# Nanobody variants against an AA1-like fungal protein

The target was an AA1-like domain-containing protein from Pleosporineae, possibly a single domain of it. Its binding site comprised strands and neighbouring loops, with hydrophobic side chains set among polar and acidic ones.

Target sequence: MKFLAAATLFGFAAAAVETVTISNFGYVGVNGYPQISFQLSVDGVSCAADHFTADSLGNKCDNPEWTFDIFEAQGRKIRLHHTVDGVTHTGDFLIRLNGPIPTVLDQIGTSTADLDKITS

Starting nanobody (VHH): QWQLVESGGGLVQAGGSLRLSCTASGFESGPLVMGWYRQTAGNEREWVALIYSDLTAHYADSVKGRFTISRDNAKNTVYLQMNSLKPEDTAVYYCTAKVVQFKGIFYDYWGQGTPVTVSS

A model of the two together, with the target as the first chain:
């Protein structure tokens, strides 16, 4: 409700759950270590990491409101964090990868999830 | 500004040879991976060959022994020597490059394609 008034009067509204899509995810393992990069559907945010293992936490995107955790060696399990005004919302993403060889893989389709968990 | 420019396609009789080339320009650093895919009408793009910046090469089974991929890192150019061509090699051939950009983020880039027709 956005207009009134009465009730709403007061405009405070429950926040809608933020829905995010991860796209253009790529994995490269050709230099003896993993490298990934991907894009979020929000504000042109891009994220990258290299030299990670499974359970790599607190990786930064190019916007400081966004960080991510990696729970799989090729980056196929991502937990995304969005922090605004001290409140962090998170969501989990499974990335489908395919490619001609195991060290060069690209996302099939996209991955969409809601950031429906509040942390800290 | 990035650009991939392919050349060398054309019409050739079965058993003949063609050499494709593709030059990458506008990138801050040389592509991590370059290669070739091909596509026939009504079908998905098919991997042909990839070559790393360290010159390690990989081939699809259908072209092993007939095609050779090579790379000149100083010119950011990849070549595909296609020998013993068969009518089934008829396709549009696309150059591809995986490039590391600003802040470690990488993308796949594609050329516009060069048609190859192998007549019997």

The structures and binding outcomes alike were computational predictions and were not measured experimentally. Numbering is sequential along each chain rather than by an antibody scheme, and residues are the nanobody's unless labelled as the target's.

Initially, the nanobody's CDR3 loop lay against the strands around target V28 and S37, while CDR2 and framework W47 met the loop bearing target I101. Each design was compared with its parent sequence, the best up to that point.

## 1. S53->I

S53, in CDR2, had no steady target contact. According to the model, S53->I likely enhanced binding, and it was carried forward. Isoleucine made no steady contact either, leaving the gain unexplained.

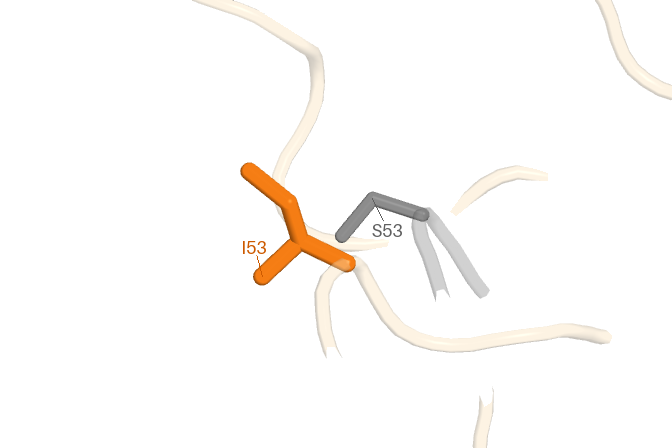
S53->I, old side chain gray and new orange; target residues, blue in close-ups, are too distant to appear. Throughout, dashed lines are the polar contacts of just the one model drawn; the text counts only contacts that most of the models share.

## 2. E28->S/Q101->D

Neither E28 in CDR1 nor Q101 in CDR3 consistently touched the target. With both mutations, the modelled complex appeared more stable, and this became the parent sequence. The new residues also lacked steady contacts, but K103 gained a salt bridge to target D62. The effect may have been indirect, and neither mutation could be credited alone.

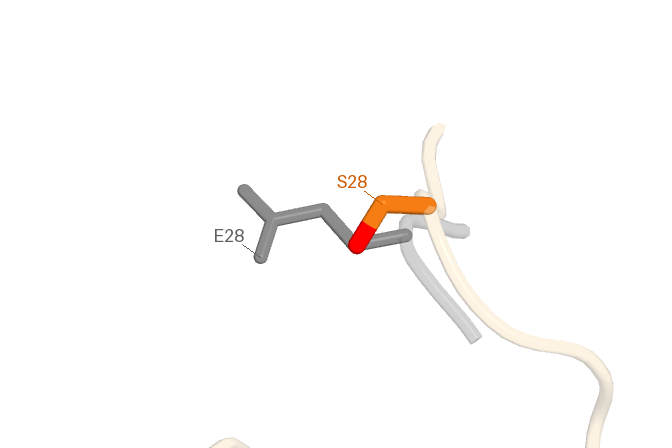
E28->S, with no target residue near enough to draw.

## 3. H58->F/F106->I

H58, in CDR2, rested on target I101. F106, in CDR3, spanned target G26–V28 and Q35–S37, with a backbone hydrogen bond to target S37. The parent sequence was predicted to remain by far the better binder. I106 kept that bond but covered less surface, F58 moved to target P100 and T103, and W47 and L50 lost target I101. Disturbing both patches probably contributed.

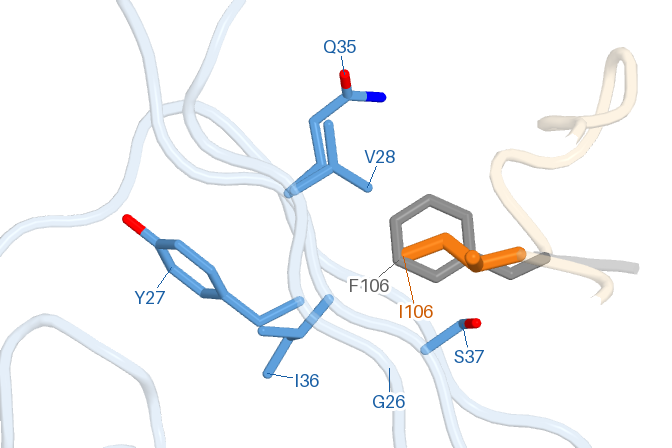
F106->I beside target G26–V28 and Q35–S37.

## 4. Y52->L/H58->Y/F106->I

Y52, in CDR2, touched target V30, I101 and V104 and hydrogen-bonded to target T103; H58 and F106 sat as before. The model suggested that these mutations diminished binding. L52 retained only target V30, Y58 moved to target P100 and T103, and I106 covered less of the strands. Release of target I101 was again a plausible cost.

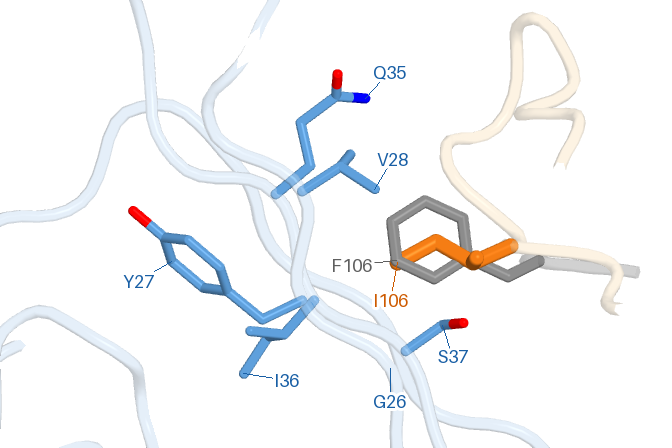
F106->I against target G26–V28 and Q35–S37.

## 5. Y52->L

This mutation alone replaced the tyrosine linking target V30 to the target I101 loop. The computed complex appeared far less stable than that of the parent sequence. The nanobody shifted, L52 only grazed target V30, and K103 lost its salt bridge. In this background, tyrosine's ring and hydroxyl probably helped fix the orientation.

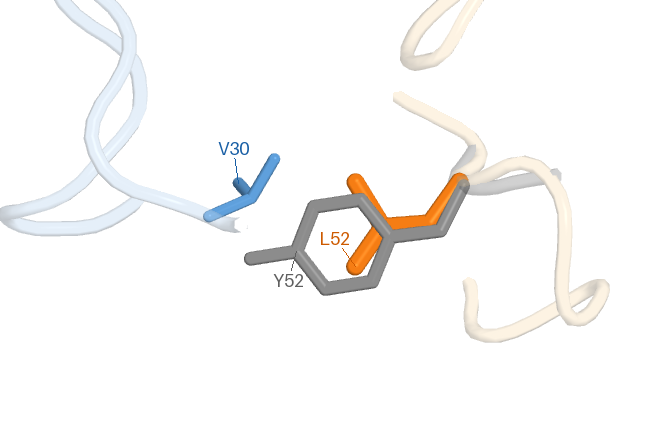
Y52->L near target V30, with the old binder overlaid on the new pose.

## 6. Y52->L/V100->K/F102->S

Y52 held the contacts described above; in CDR3, V100 brushed target Q35 and F102 had no steady partner. The design was predicted to outperform the parent sequence by a wide margin, and all three mutations were kept.

K100 hydrogen-bonded to target Q35 and formed a salt bridge with target D50, although K103 lost its own. L52 contacted target V30 and V104, I53 and D54 reached target V30, and V33 reached target V104. Lysine's long, positively charged side chain plausibly supplied an anchor that made leucine acceptable, though its contribution was not separated from that of F102->S. A mutation's predicted cost alone need not carry over to a combination.

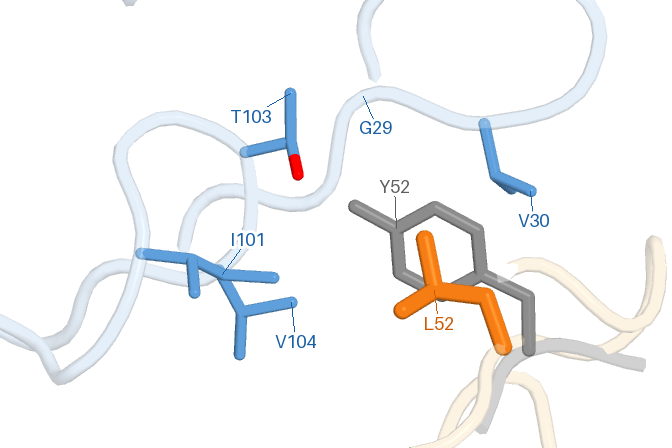
Y52->L among target G29, V30, I101, T103 and V104.

## 7. F106->I

In the new parent sequence, F106 still spanned target G26–V28 and Q35–S37. By the model's estimate, F106->I likely left binding about unchanged, and it was not adopted. I106 kept target Q35, I36 and the backbone bond, while I105 gained target S37. A smaller hydrophobic residue apparently sufficed here, perhaps because its neighbours adjusted.

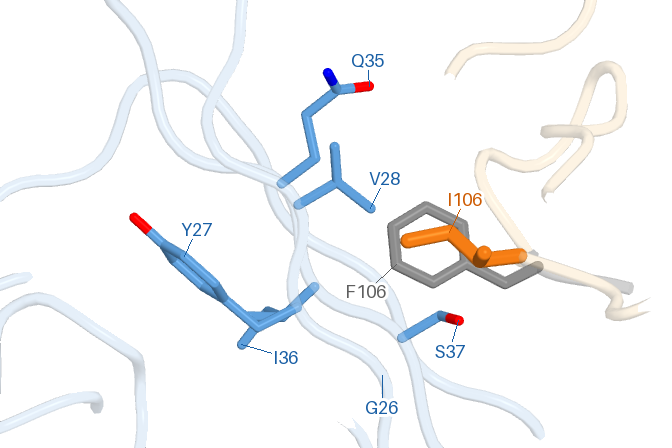
F106->I facing target G26–V28 and Q35–S37.

## 8. K98->L

K98, in CDR3, lay against target V28 and formed a salt bridge with target D106. Carrying K98->L, the modelled complex appeared much less stable. Leucine scarcely reached target V28, which L32 also lost. Lysine probably suited this spot because its hydrocarbon stem could pack while its charged tip paired with aspartate.

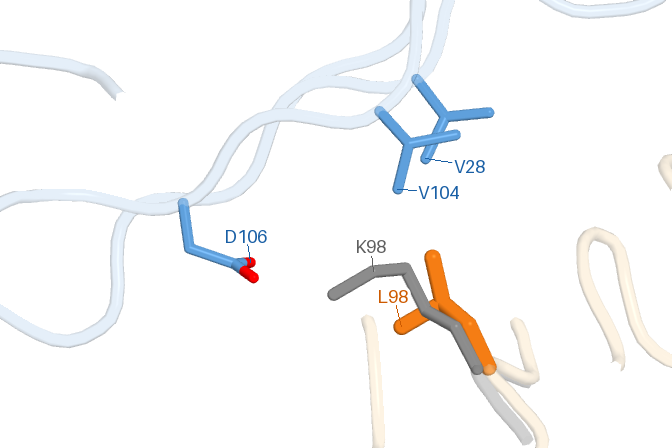
K98->L near target V28, V104 and D106.

## 9. L52->Q/I105->P/F106->L

L52 touched target V30 and V104, I105 in CDR3 touched target S46 and C47, and F106 covered its strand patch. Predicted binding strongly favored the parent sequence. The pose shifted, with Q52 losing target V104, P105 only skimming target A48, and L106 packing against target V28 alone. Proline may have distorted CDR3, but the mutations were not tested separately.

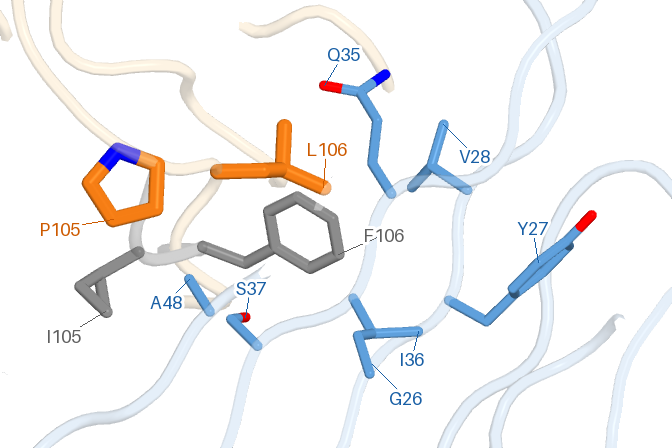
I105->P/F106->L with target G26–V28, Q35–S37 and A48.

## 10. L50->M/F106->Y

L50, in CDR2, sat against target P100 and V104, and F106 across the strands. The model indicated sharply diminished binding. In a shifted pose, M50 lost target V104, and Y106 packed only against target V28 and Q35, despite an added backbone bond to the latter. Either flexible methionine or tyrosine's hydroxyl could have upset the fit.

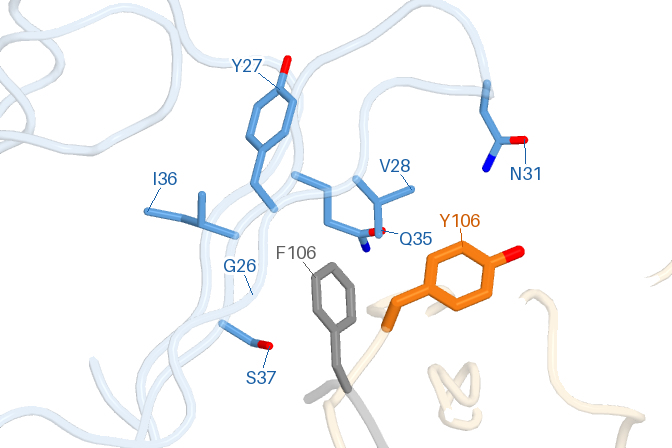
F106->Y beside target G26–V28, N31 and Q35–S37.

## 11. V33->Y/H58->I

V33, in CDR1, contacted target V28 and V104, and H58 contacted target I101. With these mutations, the computed complex appeared less stable. I58 kept its partner, but Y33 lost target V28, W47 lost target I101, and I53 and D54 left target V30. The bulky tyrosine may have displaced its neighbours, though I58 could also have contributed.

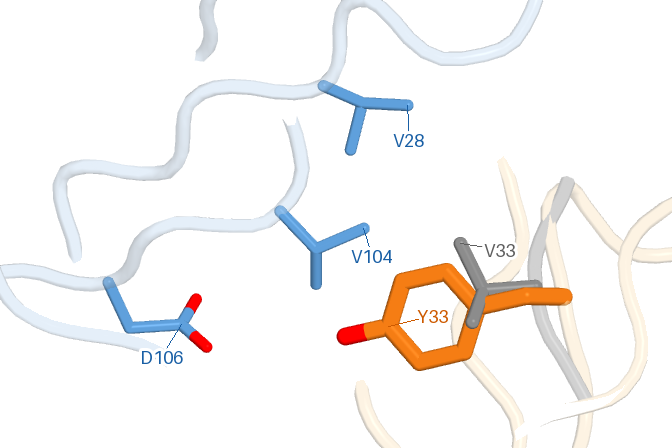
V33->Y near target V28, V104 and D106.

## 12. H58->V/F106->Y/D108->Y

H58 and F106 held their loop and strand patches, while D108, in CDR3, sat near the similarly charged target D106. The parent sequence was expected to bind far better than this design. Y108 replaced the repulsion with packing and a hydrogen bond, and Y106 hydrogen-bonded to target Q35, but V58 and W47 lost target I101. The new bonds apparently could not offset poorer fit elsewhere.

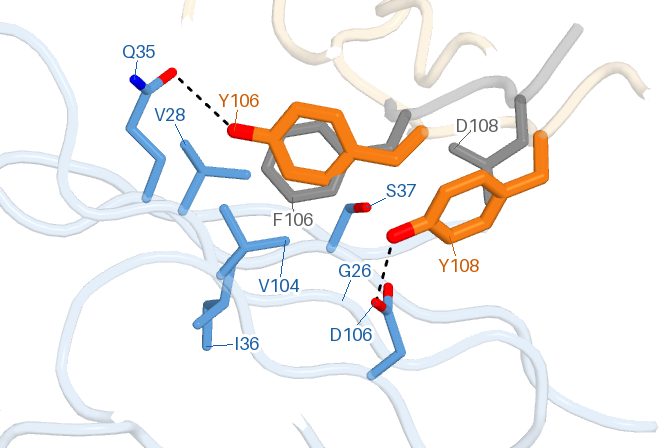
F106->Y/D108->Y with target G26, V28, Q35–S37, V104 and D106.

## 13. G104->N/F106->I

G104, in CDR3, lightly touched target I36, S37 and A48, beside the patch under F106. Judging from the model, the pair likely diminished binding. N104 added no contacts, and I106 packed only against target Q35. Since F106->I alone was roughly neutral, asparagine was implicated, at least in this pairing; glycine's small size or flexibility may have mattered.

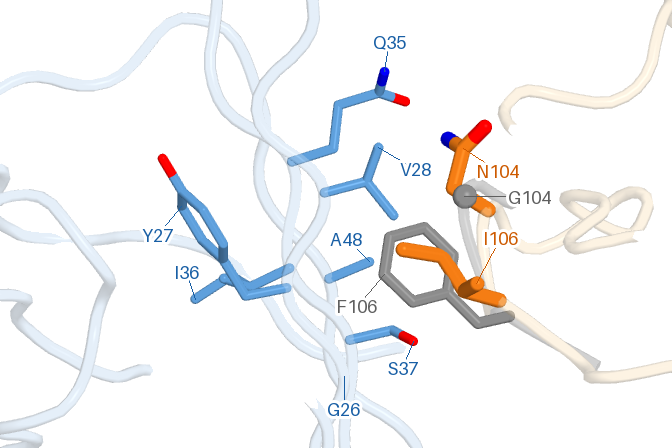
G104->N/F106->I beside target G26–V28, Q35–S37 and A48.

## 14. I105->F/F106->T

I105 lay on target S46 and C47, and F106 on the strands around target V28 and I36. The mutated complex appeared far less stable in the model. F105 spread onto target S37, A48 and D62, whereas T106 hydrogen-bonded to target S37 without the former packing. Extra contact at 105 seemingly could not replace hydrophobic coverage at 106.

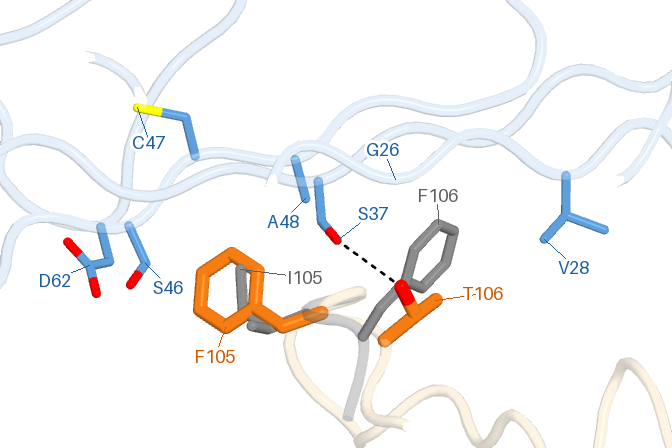
I105->F/F106->T with target G26, V28, S37, S46–A48 and D62.

## 15. F106->H

F106 covered target G26–V28 and Q35–S37 with a nonpolar ring. With histidine substituted, the parent sequence was predicted to be much the better binder. H106 kept the backbone bond but lost target G26 and Y27. Because isoleucine was tolerated with less contact still, polarity was a likelier cause than size.

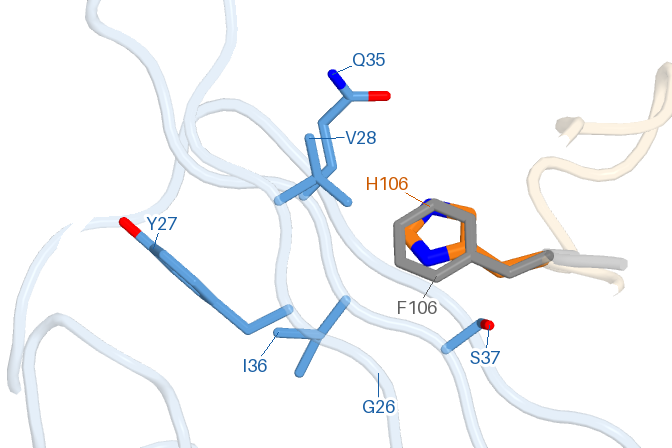
F106->H against target G26–V28 and Q35–S37.

## 16. H58->F

H58 leaned on target I101. From what the model showed, H58->F likely weakened binding. Phenylalanine kept that contact, and V33 lost target V28, but these contacts did not clearly explain the preference for histidine.

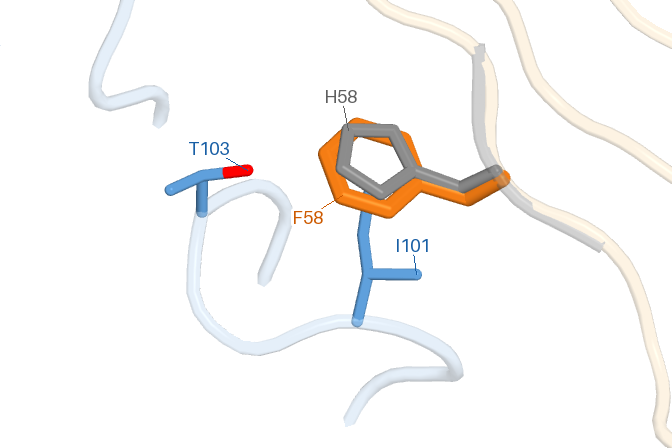
H58->F beside target I101 and T103.

## What the predictions favor

Design 6 was the best overall, carrying E28->S/Y52->L/S53->I/V100->K/Q101->D/F102->S, and was predicted to bind far better than the start.

Final sequence: QWQLVESGGGLVQAGGSLRLSCTASGFSSGPLVMGWYRQTAGNEREWVALILIDLTAHYADSVKGRFTISRDNAKNTVYLQMNSLKPEDTAVYYCTAKVKDSKGIFYDYWGQGTPVTVSS

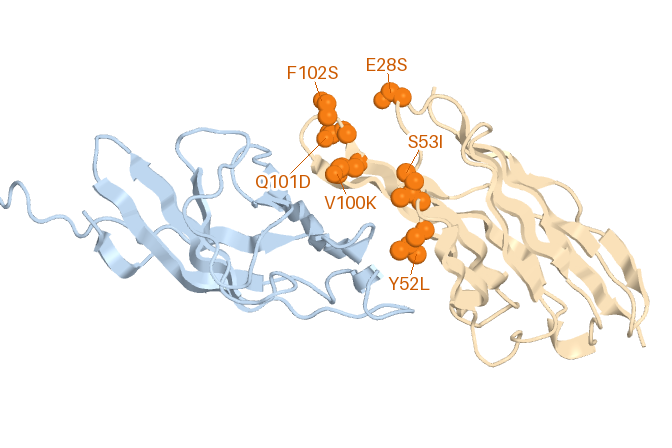
The final complex, target pale blue and nanobody pale orange, with side chains that differ from the start as orange spheres.

The predictions favor hydrophobic packing flanked by complementary charges. In CDR3, that means lysines at 98 and 100 facing target D106 and D50, and a nonpolar residue at 106 with its backbone bonded to target S37. Phenylalanine served there, as did isoleucine in the final background. Aliphatic residues at 32, 33, 50 and 52 covered target V28, V30 and V104, I105 covered target S46 and C47, and W47 and H58 held target I101.

The predictions argue against leucine at 98, histidine at 106, phenylalanine at 58, and Y52->L without its accompanying CDR3 mutations. Evidence from combinations also discourages other polar residues at 106, bulk at 33, and replacing G104 or I105. Added hydrogen bonds were no assurance of better predicted binding when existing packing was lost.